The target is a DNA-directed DNA polymerase from an Actinomycetota bacterium.

Target sequence: MEDRFKSRRRRVLFDQFDRICLDLTGFYRDVLAVQVGSDAELINSELRPQIEKLAAIGTVTDTIGRIDAIKQARDQLYANVTPLLVFESLFVGLRDARLLVAG

Starting nanobody, numbered sequentially along its chain: QVQLVESGGGLVQAGGSLRLSCAASGYTLGNYFVGWFRQAPGKEREGVAAMMEDLGIILYADSVKGRFTISRDKGKNTVYLQMDSLKPEDTATYYCAAYVRLSSGLSSLQWGQGTQVTVSS

The two are predicted to dock like this:
């Protein structure tokens, strides 16, 4: 018996989480650009005030760690880890990035 | 054990050039983050150049743009910083950094010991 409904739901969640990961990567790339003092154009130029505020609060090390956590989440999605577990693990990692890098 | 070792620093006259190298051992650098940072006495460590090939990204601090070039040689497991048109303001200890994923599953930003660059006028 096929589980088409479960397969479609997993595909929809996969696409949603993958898109969120791509958007977050672009956002933190912009934060890194500001933190390095680069004049590179921002992907999210309309969010410049928010990007600059976050860049000032965090460190380059925090930002690098967050970008890598997102990359690992995408790797997990492509390895067929359950999307909700991937999402939960990602947000724990983004919250605690400072502790992981320090440690 | 992962180690990053910088070399190529020294004393140079303003307008001169240096090429810094950062050799990695105990880990093969992937396409993740590699970068160069610097710290002058009494100042905070600041970013100089960053490369994330997985994302197609190269960034330079505005103060070094057009004068410094980050590159790498994957066959030699080494990251470079070519520094041209050096100014006294570039005087600092230069550190390379790479983001490493360990076999234990832990990931961290690994730092080298640093190499001194002194630019005299």

Every structure and effect on binding described here is a model's prediction, not a measurement.

Problem 1. What does Arg101→Gln, in the binder's CDR3, do to the starting design?

Solution. Predicted binding is weaker. Arg101 rests against target Gln72, whereas the shorter, neutral glutamine leaves the model unsure where the binder sits. Arginine's reach or charge may matter here. The starting design remains the parent, the design on which the next change is made.

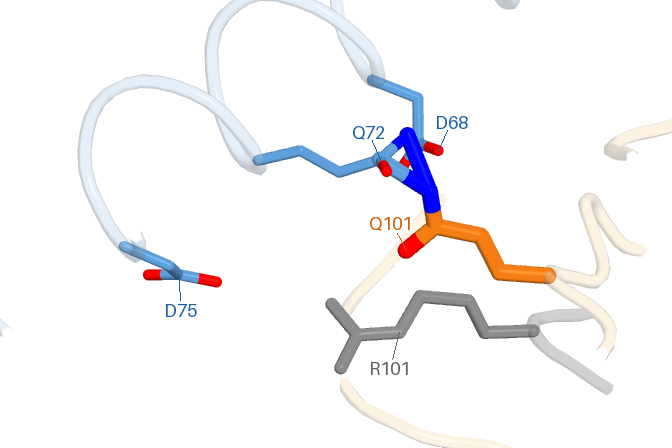
Arg101→Gln, with the old side chain in gray, the new one in orange, and target Asp68, Gln72 and Asp75 in blue. Only one of the repeated predictions is pictured each time, with dashes for its possible hydrogen bonds; a bond that most other predictions lack is treated as absent in the text.

Problem 2. How does Met52→Gln in CDR2 compare with the parent?

Solution. It ranks far higher and becomes the parent. Methionine lies against target Leu32 and Ile67; glutamine keeps the Ile67 contact and hydrogen-bonds to target Asp68. Binder Phe33 also gains a backbone hydrogen bond with Asp68, and binder Leu55 reaches Ile67. An amide may suit this boundary between nonpolar and charged surface.

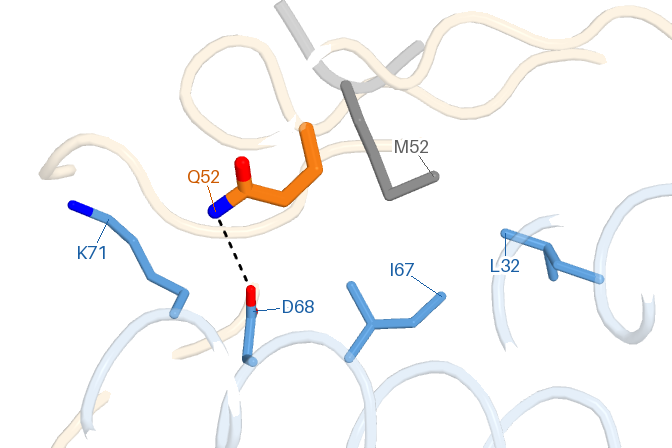
Met52→Gln beside target Leu32, Ile67, Asp68 and Lys71.

Problem 3. What follows from Ser107→Lys in CDR3?

Solution. The change is expected to help and is carried forward. Serine only brushes the target's tail, from Leu99 to Ala102, while lysine lies against target Asp68 and forms a salt bridge. Binder Phe33 and Gln52 lose their hydrogen bonds to Asp68, and binder Tyr99 gains contact with target Ile64. The new charge pair plausibly offsets the losses in this parent.

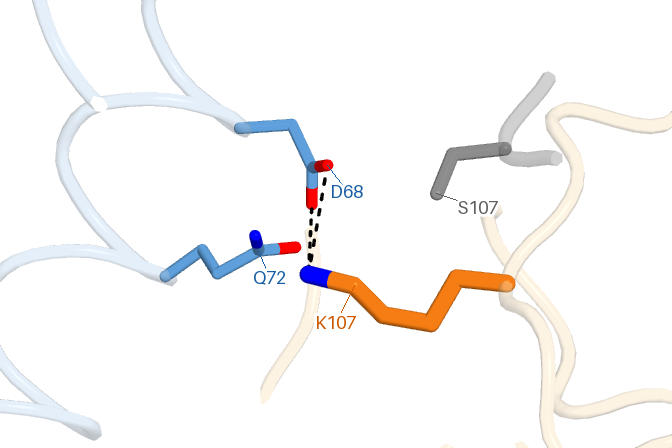
Ser107→Lys near target Asp68 and Gln72, with the old binder laid onto the new pose.

Problem 4. How does the design fare with Leu29→Phe in CDR1?

Solution. It is far less likely to bind, by the model. Leu29 has no consistent contact with the target, and the variant cannot be placed reliably, so contacts do not explain the result. Perhaps the larger ring disturbs the loop's own packing.

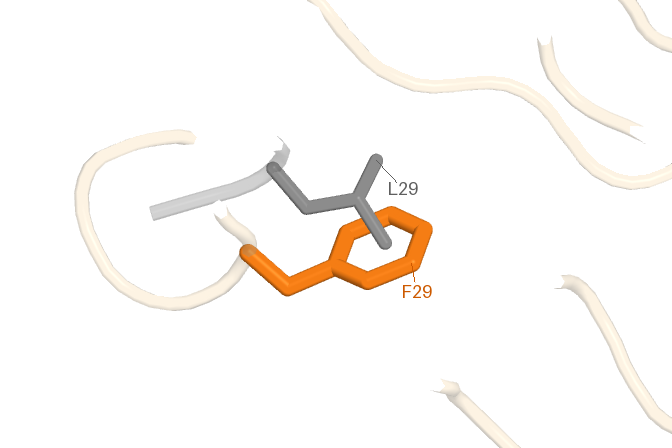
Leu29→Phe, with no target residue near enough to draw.

Problem 5. What is the effect of Phe33→Val, also in CDR1?

Solution. Predicted binding is much weaker. The phenylalanine ring sits on target Leu32 and Ile64, and with valine no dependable arrangement emerges. Valine is hydrophobic too, but probably too small to cover this patch.

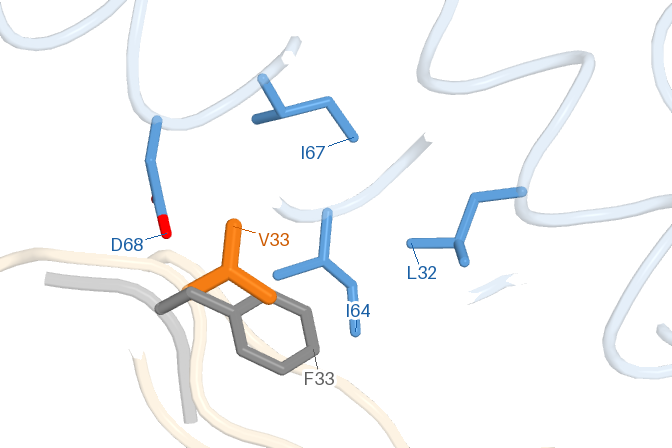
Valine replacing binder Phe33, near target Leu32, Ile64, Ile67 and Asp68.

Problem 6. Where does Tyr99→Lys in CDR3 rank?

Solution. It ranks lower than the parent. Tyrosine touches target Ile64 and Asp68, but lysine retains only Asp68, and binder Lys107 loses its salt bridge to that residue. The added positive charge may compete with Lys107 while giving up nonpolar contact.

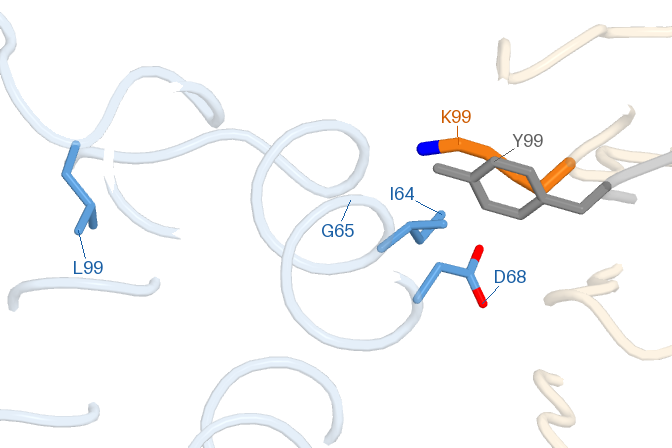
Tyr99→Lys with target Ile64, Gly65, Asp68 and Leu99.

Problem 7. What about Tyr99→Phe at the same position?

Solution. The variant is predicted to bind far worse. Only a hydroxyl is removed, yet a complex with tyrosine against target Ile64 and Asp68 gives way to an uncertain one. The parent shows no hydrogen bond from that hydroxyl to the target, so the contacts leave the drop unexplained.

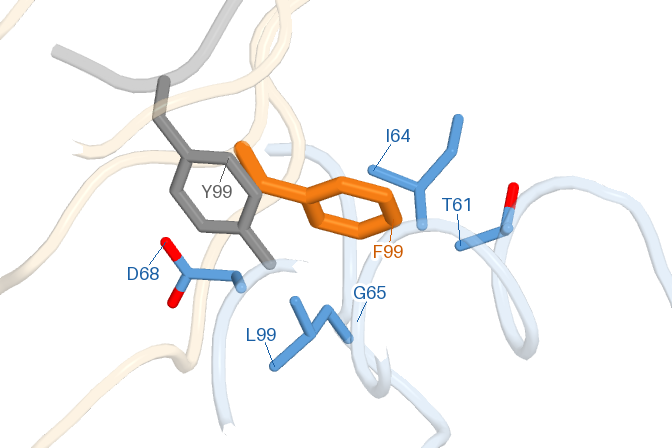
Tyr99→Phe laid onto the parent's pose, near target Thr61, Ile64, Asp68 and Leu99.

Problem 8. What does Leu109→Asp in CDR3 do?

Solution. It is expected to hurt greatly. Leucine leans on target Ile64, and with aspartate the model finds no convincing placement. Burying a carboxylate against a hydrocarbon side chain costs it its water and offers no partner in return, a likely reason for the loss.

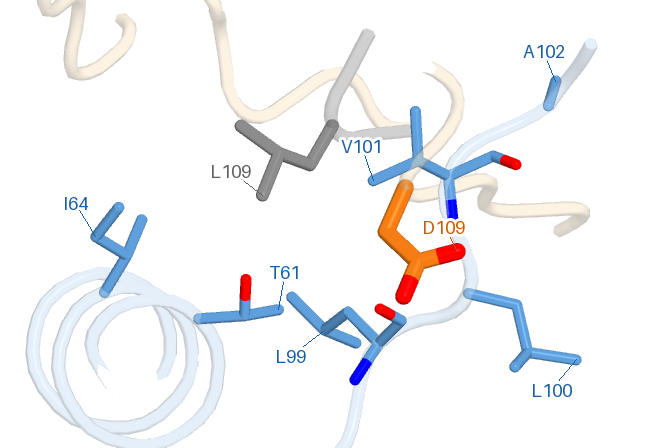
Leu109→Asp laid onto the parent's pose, near target Thr61, Ile64 and Leu99 to Ala102.

Problem 9. How does Gln52→Met, restoring the starting CDR2 residue, fare now?

Solution. Predicted binding is weaker, so Gln52 stays. In this parent glutamine touches target Lys71. Methionine touches target Ile67 instead, and binder Ile57 comes away from target Thr25 and Ile67. Glutamine is thus preferred even without the hydrogen bond of round 2, perhaps because it seats the rest of CDR2 better.

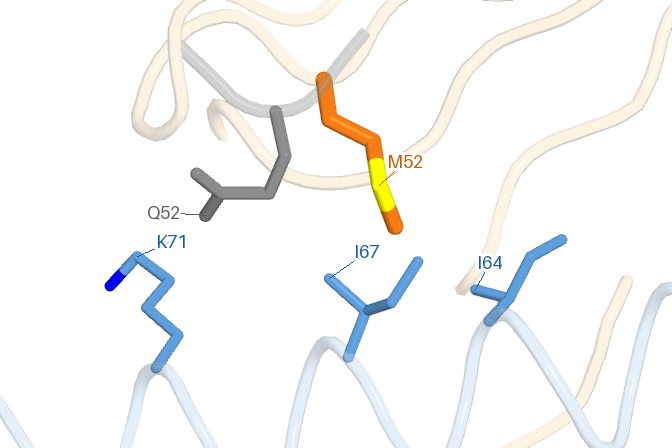
Gln52→Met beside target Ile64, Ile67 and Lys71.

Problem 10. What happens with Phe33→Tyr in CDR1?

Solution. The design ranks far lower. Tyrosine keeps target Ile64 but loses Leu32, and the binder shifts, parting its Ile57 from target Thr25 and its Leu59 from target Arg29. The hydroxyl seems hard to accommodate on this nonpolar patch.

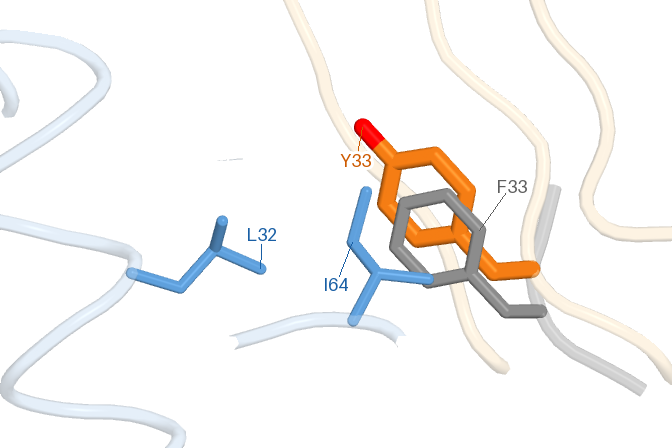
Phe33→Tyr with target Leu32 and Ile64.

Problem 11. How does Phe33→Ile compare with the parent?

Solution. It is less likely to bind, by the model. Isoleucine keeps target Ile64 and exchanges Leu32 for Ile67 and Asp68, while binder Leu109 loses Ile64. New polar bonds from binder Arg101 to target Asp68 and Gln72 do not make up the difference. The penalty is milder than for valine or tyrosine, suggesting that both bulk and nonpolar character count.

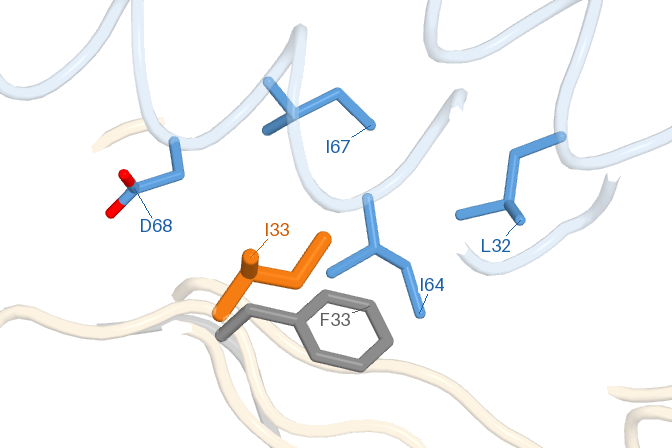
Phe33→Ile among target Leu32, Ile64, Ile67 and Asp68.

Problem 12. What is the outcome of Leu55→Glu in CDR2?

Solution. Predicted binding is far weaker. Leucine nestles among target Thr25, Ile67 and Lys71. With glutamate the binder docks differently, putting this residue against target Val12. Despite the nearby lysine, the original site appears to need a hydrophobic side chain.

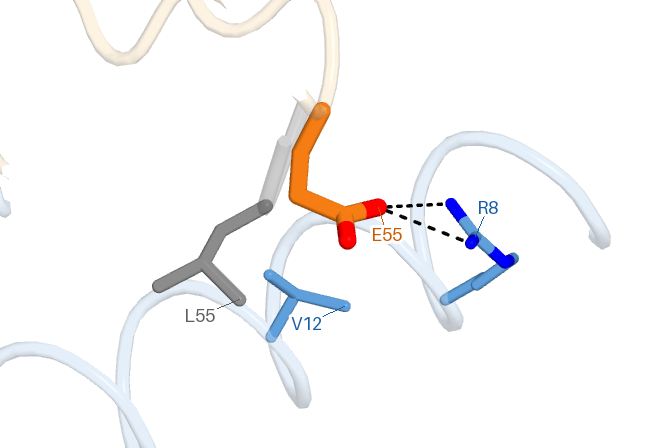
Leu55→Glu near target Arg8 and Val12, with the old binder laid onto the new pose.

Problem 13. What does Asp54→Ser in CDR2 bring?

Solution. It is expected to hurt. Aspartate forms a salt bridge with target Lys71, although it also lies near the like-charged target Asp75. Serine merely grazes Lys71, and binder Ile57 loses target Thr25. The bridge seems worth more than relief from the repulsion.

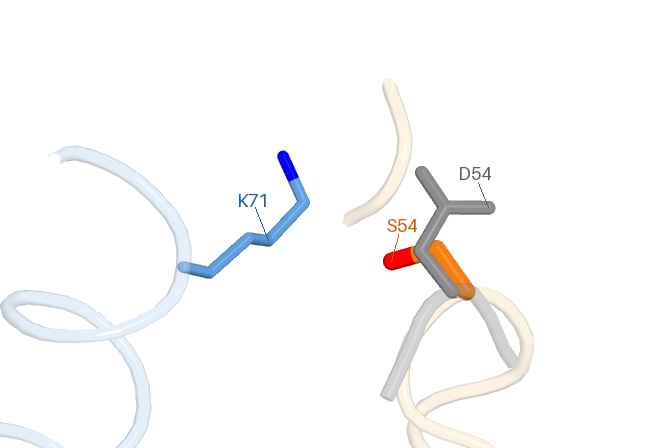
Asp54→Ser beside target Lys71.

Problem 14. Where does Arg101→Ser in CDR3 rank?

Solution. It ranks about level with the parent and is not kept. Neither residue holds a lasting contact with the target. Unlike in round 1, arginine no longer rests on target Gln72, which may be why it can now be replaced.

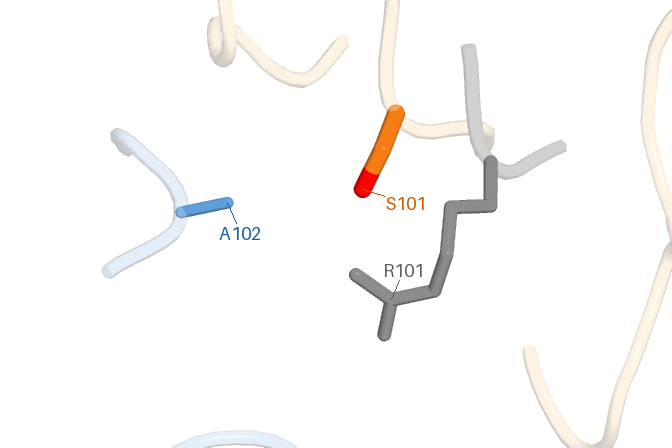
Arg101→Ser with target Ala102.

Problem 15. What is the effect of Tyr99→Val in CDR3?

Solution. The variant is predicted to bind better and becomes the parent. Tyrosine's contacts with target Ile64 and Asp68 give way to valine's with Leu100 in the target's tail. Binder Leu55 additionally reaches target Ile70 and Arg74, though binder Lys65 loses its salt bridge to target Asp39. Given the lysine and phenylalanine results, an uncharged aliphatic side chain may let the surfaces fit more closely.

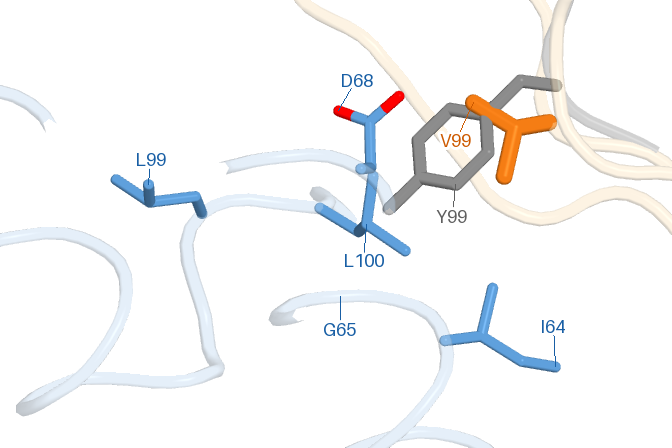
Tyr99→Val among target Ile64, Gly65, Asp68, Leu99 and Leu100.

Problem 16. How does Ser108→Thr in CDR3 fare?

Solution. Predicted binding is essentially unchanged, and serine stays. Both residues touch target Val101 and hydrogen-bond to the target backbone at Val101 and Gly103. Threonine preserves the hydroxyl, and its extra methyl appears to add little.

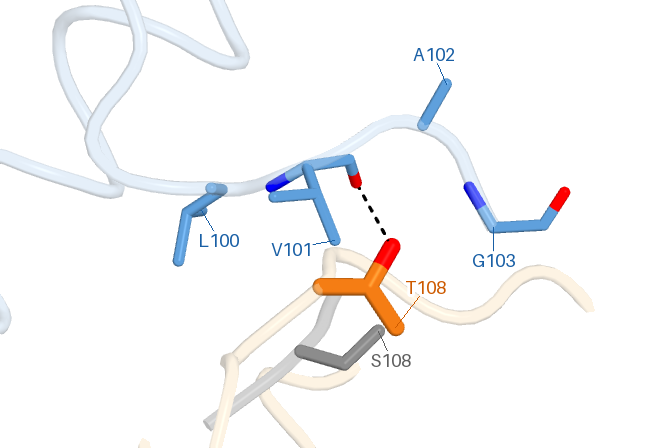
Ser108→Thr beside target Leu100, Val101, Ala102 and Gly103.

Problem 17. What follows from Val99→Leu in CDR3?

Solution. The design ranks about the same, so valine is retained. Leucine keeps the contact with target Leu100 and adds Asp68, while binder Phe33 loses target Leu32. Either aliphatic residue seems to serve.

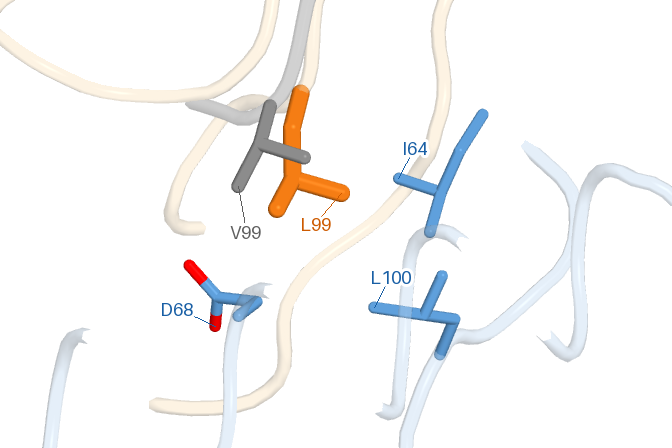
Val99→Leu with target Ile64, Asp68 and Leu100.

Problem 18. What does Lys107→Ser, restoring the starting CDR3 residue, do now?

Solution. It is expected neither to help nor to hurt, and lysine stays. The salt bridge to target Asp68 goes, but serine hydrogen-bonds to target Asp68 and Gln72, and the backbone pairing moves from target Val101 to Leu100. Binder Val99 and Leu106 lose contacts with the tail, while binder Lys65 regains its bridge to target Asp39. These exchanges may balance, suggesting that lysine's advantage in round 3 depends on its surroundings.

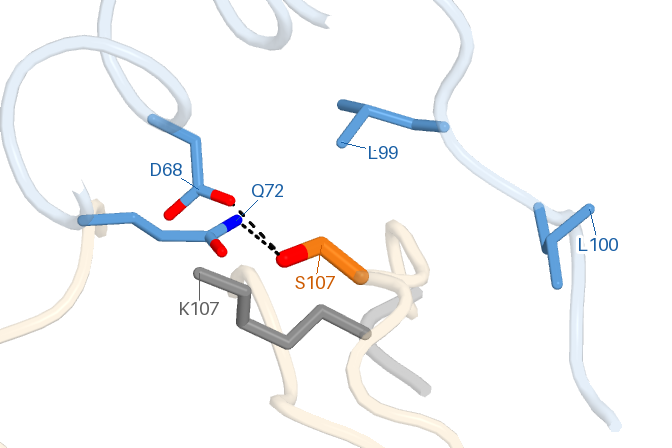
Lys107→Ser near target Asp68, Gln72, Leu99 and Leu100.

The best design is that of round 15, carrying Met52→Gln/Tyr99→Val/Ser107→Lys. It ranks far higher than the start, and its interface is modelled with confidence.

Final sequence: QVQLVESGGGLVQAGGSLRLSCAASGYTLGNYFVGWFRQAPGKEREGVAAMQEDLGIILYADSVKGRFTISRDKGKNTVYLQMDSLKPEDTATYYCAAVVRLSSGLKSLQWGQGTQVTVSS

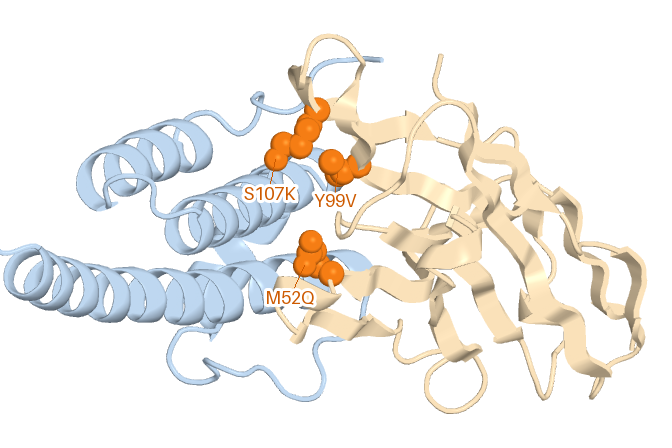
The whole final complex, with the target in pale blue, the binder in pale orange and the side chains that differ from the start as orange spheres.

The predictions favor a binder that covers the target's helices with nonpolar side chains: Phe33 on target Leu32 and Ile64, Leu109 on target Thr61 and Ile64, and Leu55 among target Thr25, Ile67 and Ile70. Binder Phe37, Ile57 and Leu59 extend this surface, though no round tests them. Alongside it, they favor glutamine at binder position 52 and an aspartate at 54 to pair with target Lys71.

In CDR3, they favor valine or leucine at 99 against target Leu100, and accept serine or threonine at 108 for bonding to the tail's backbone. Position 107 suits a side chain that donates hydrogen bonds to target Asp68 and Gln72, with lysine and serine about equal in the final setting.

They argue against acidic residues at binder positions 55 and 109, a smaller or hydroxyl-bearing side chain at 33, serine at 54, and lysine or phenylalanine at 99. Phenylalanine at 29 is also disfavored, showing that a position can matter without steadily touching the target.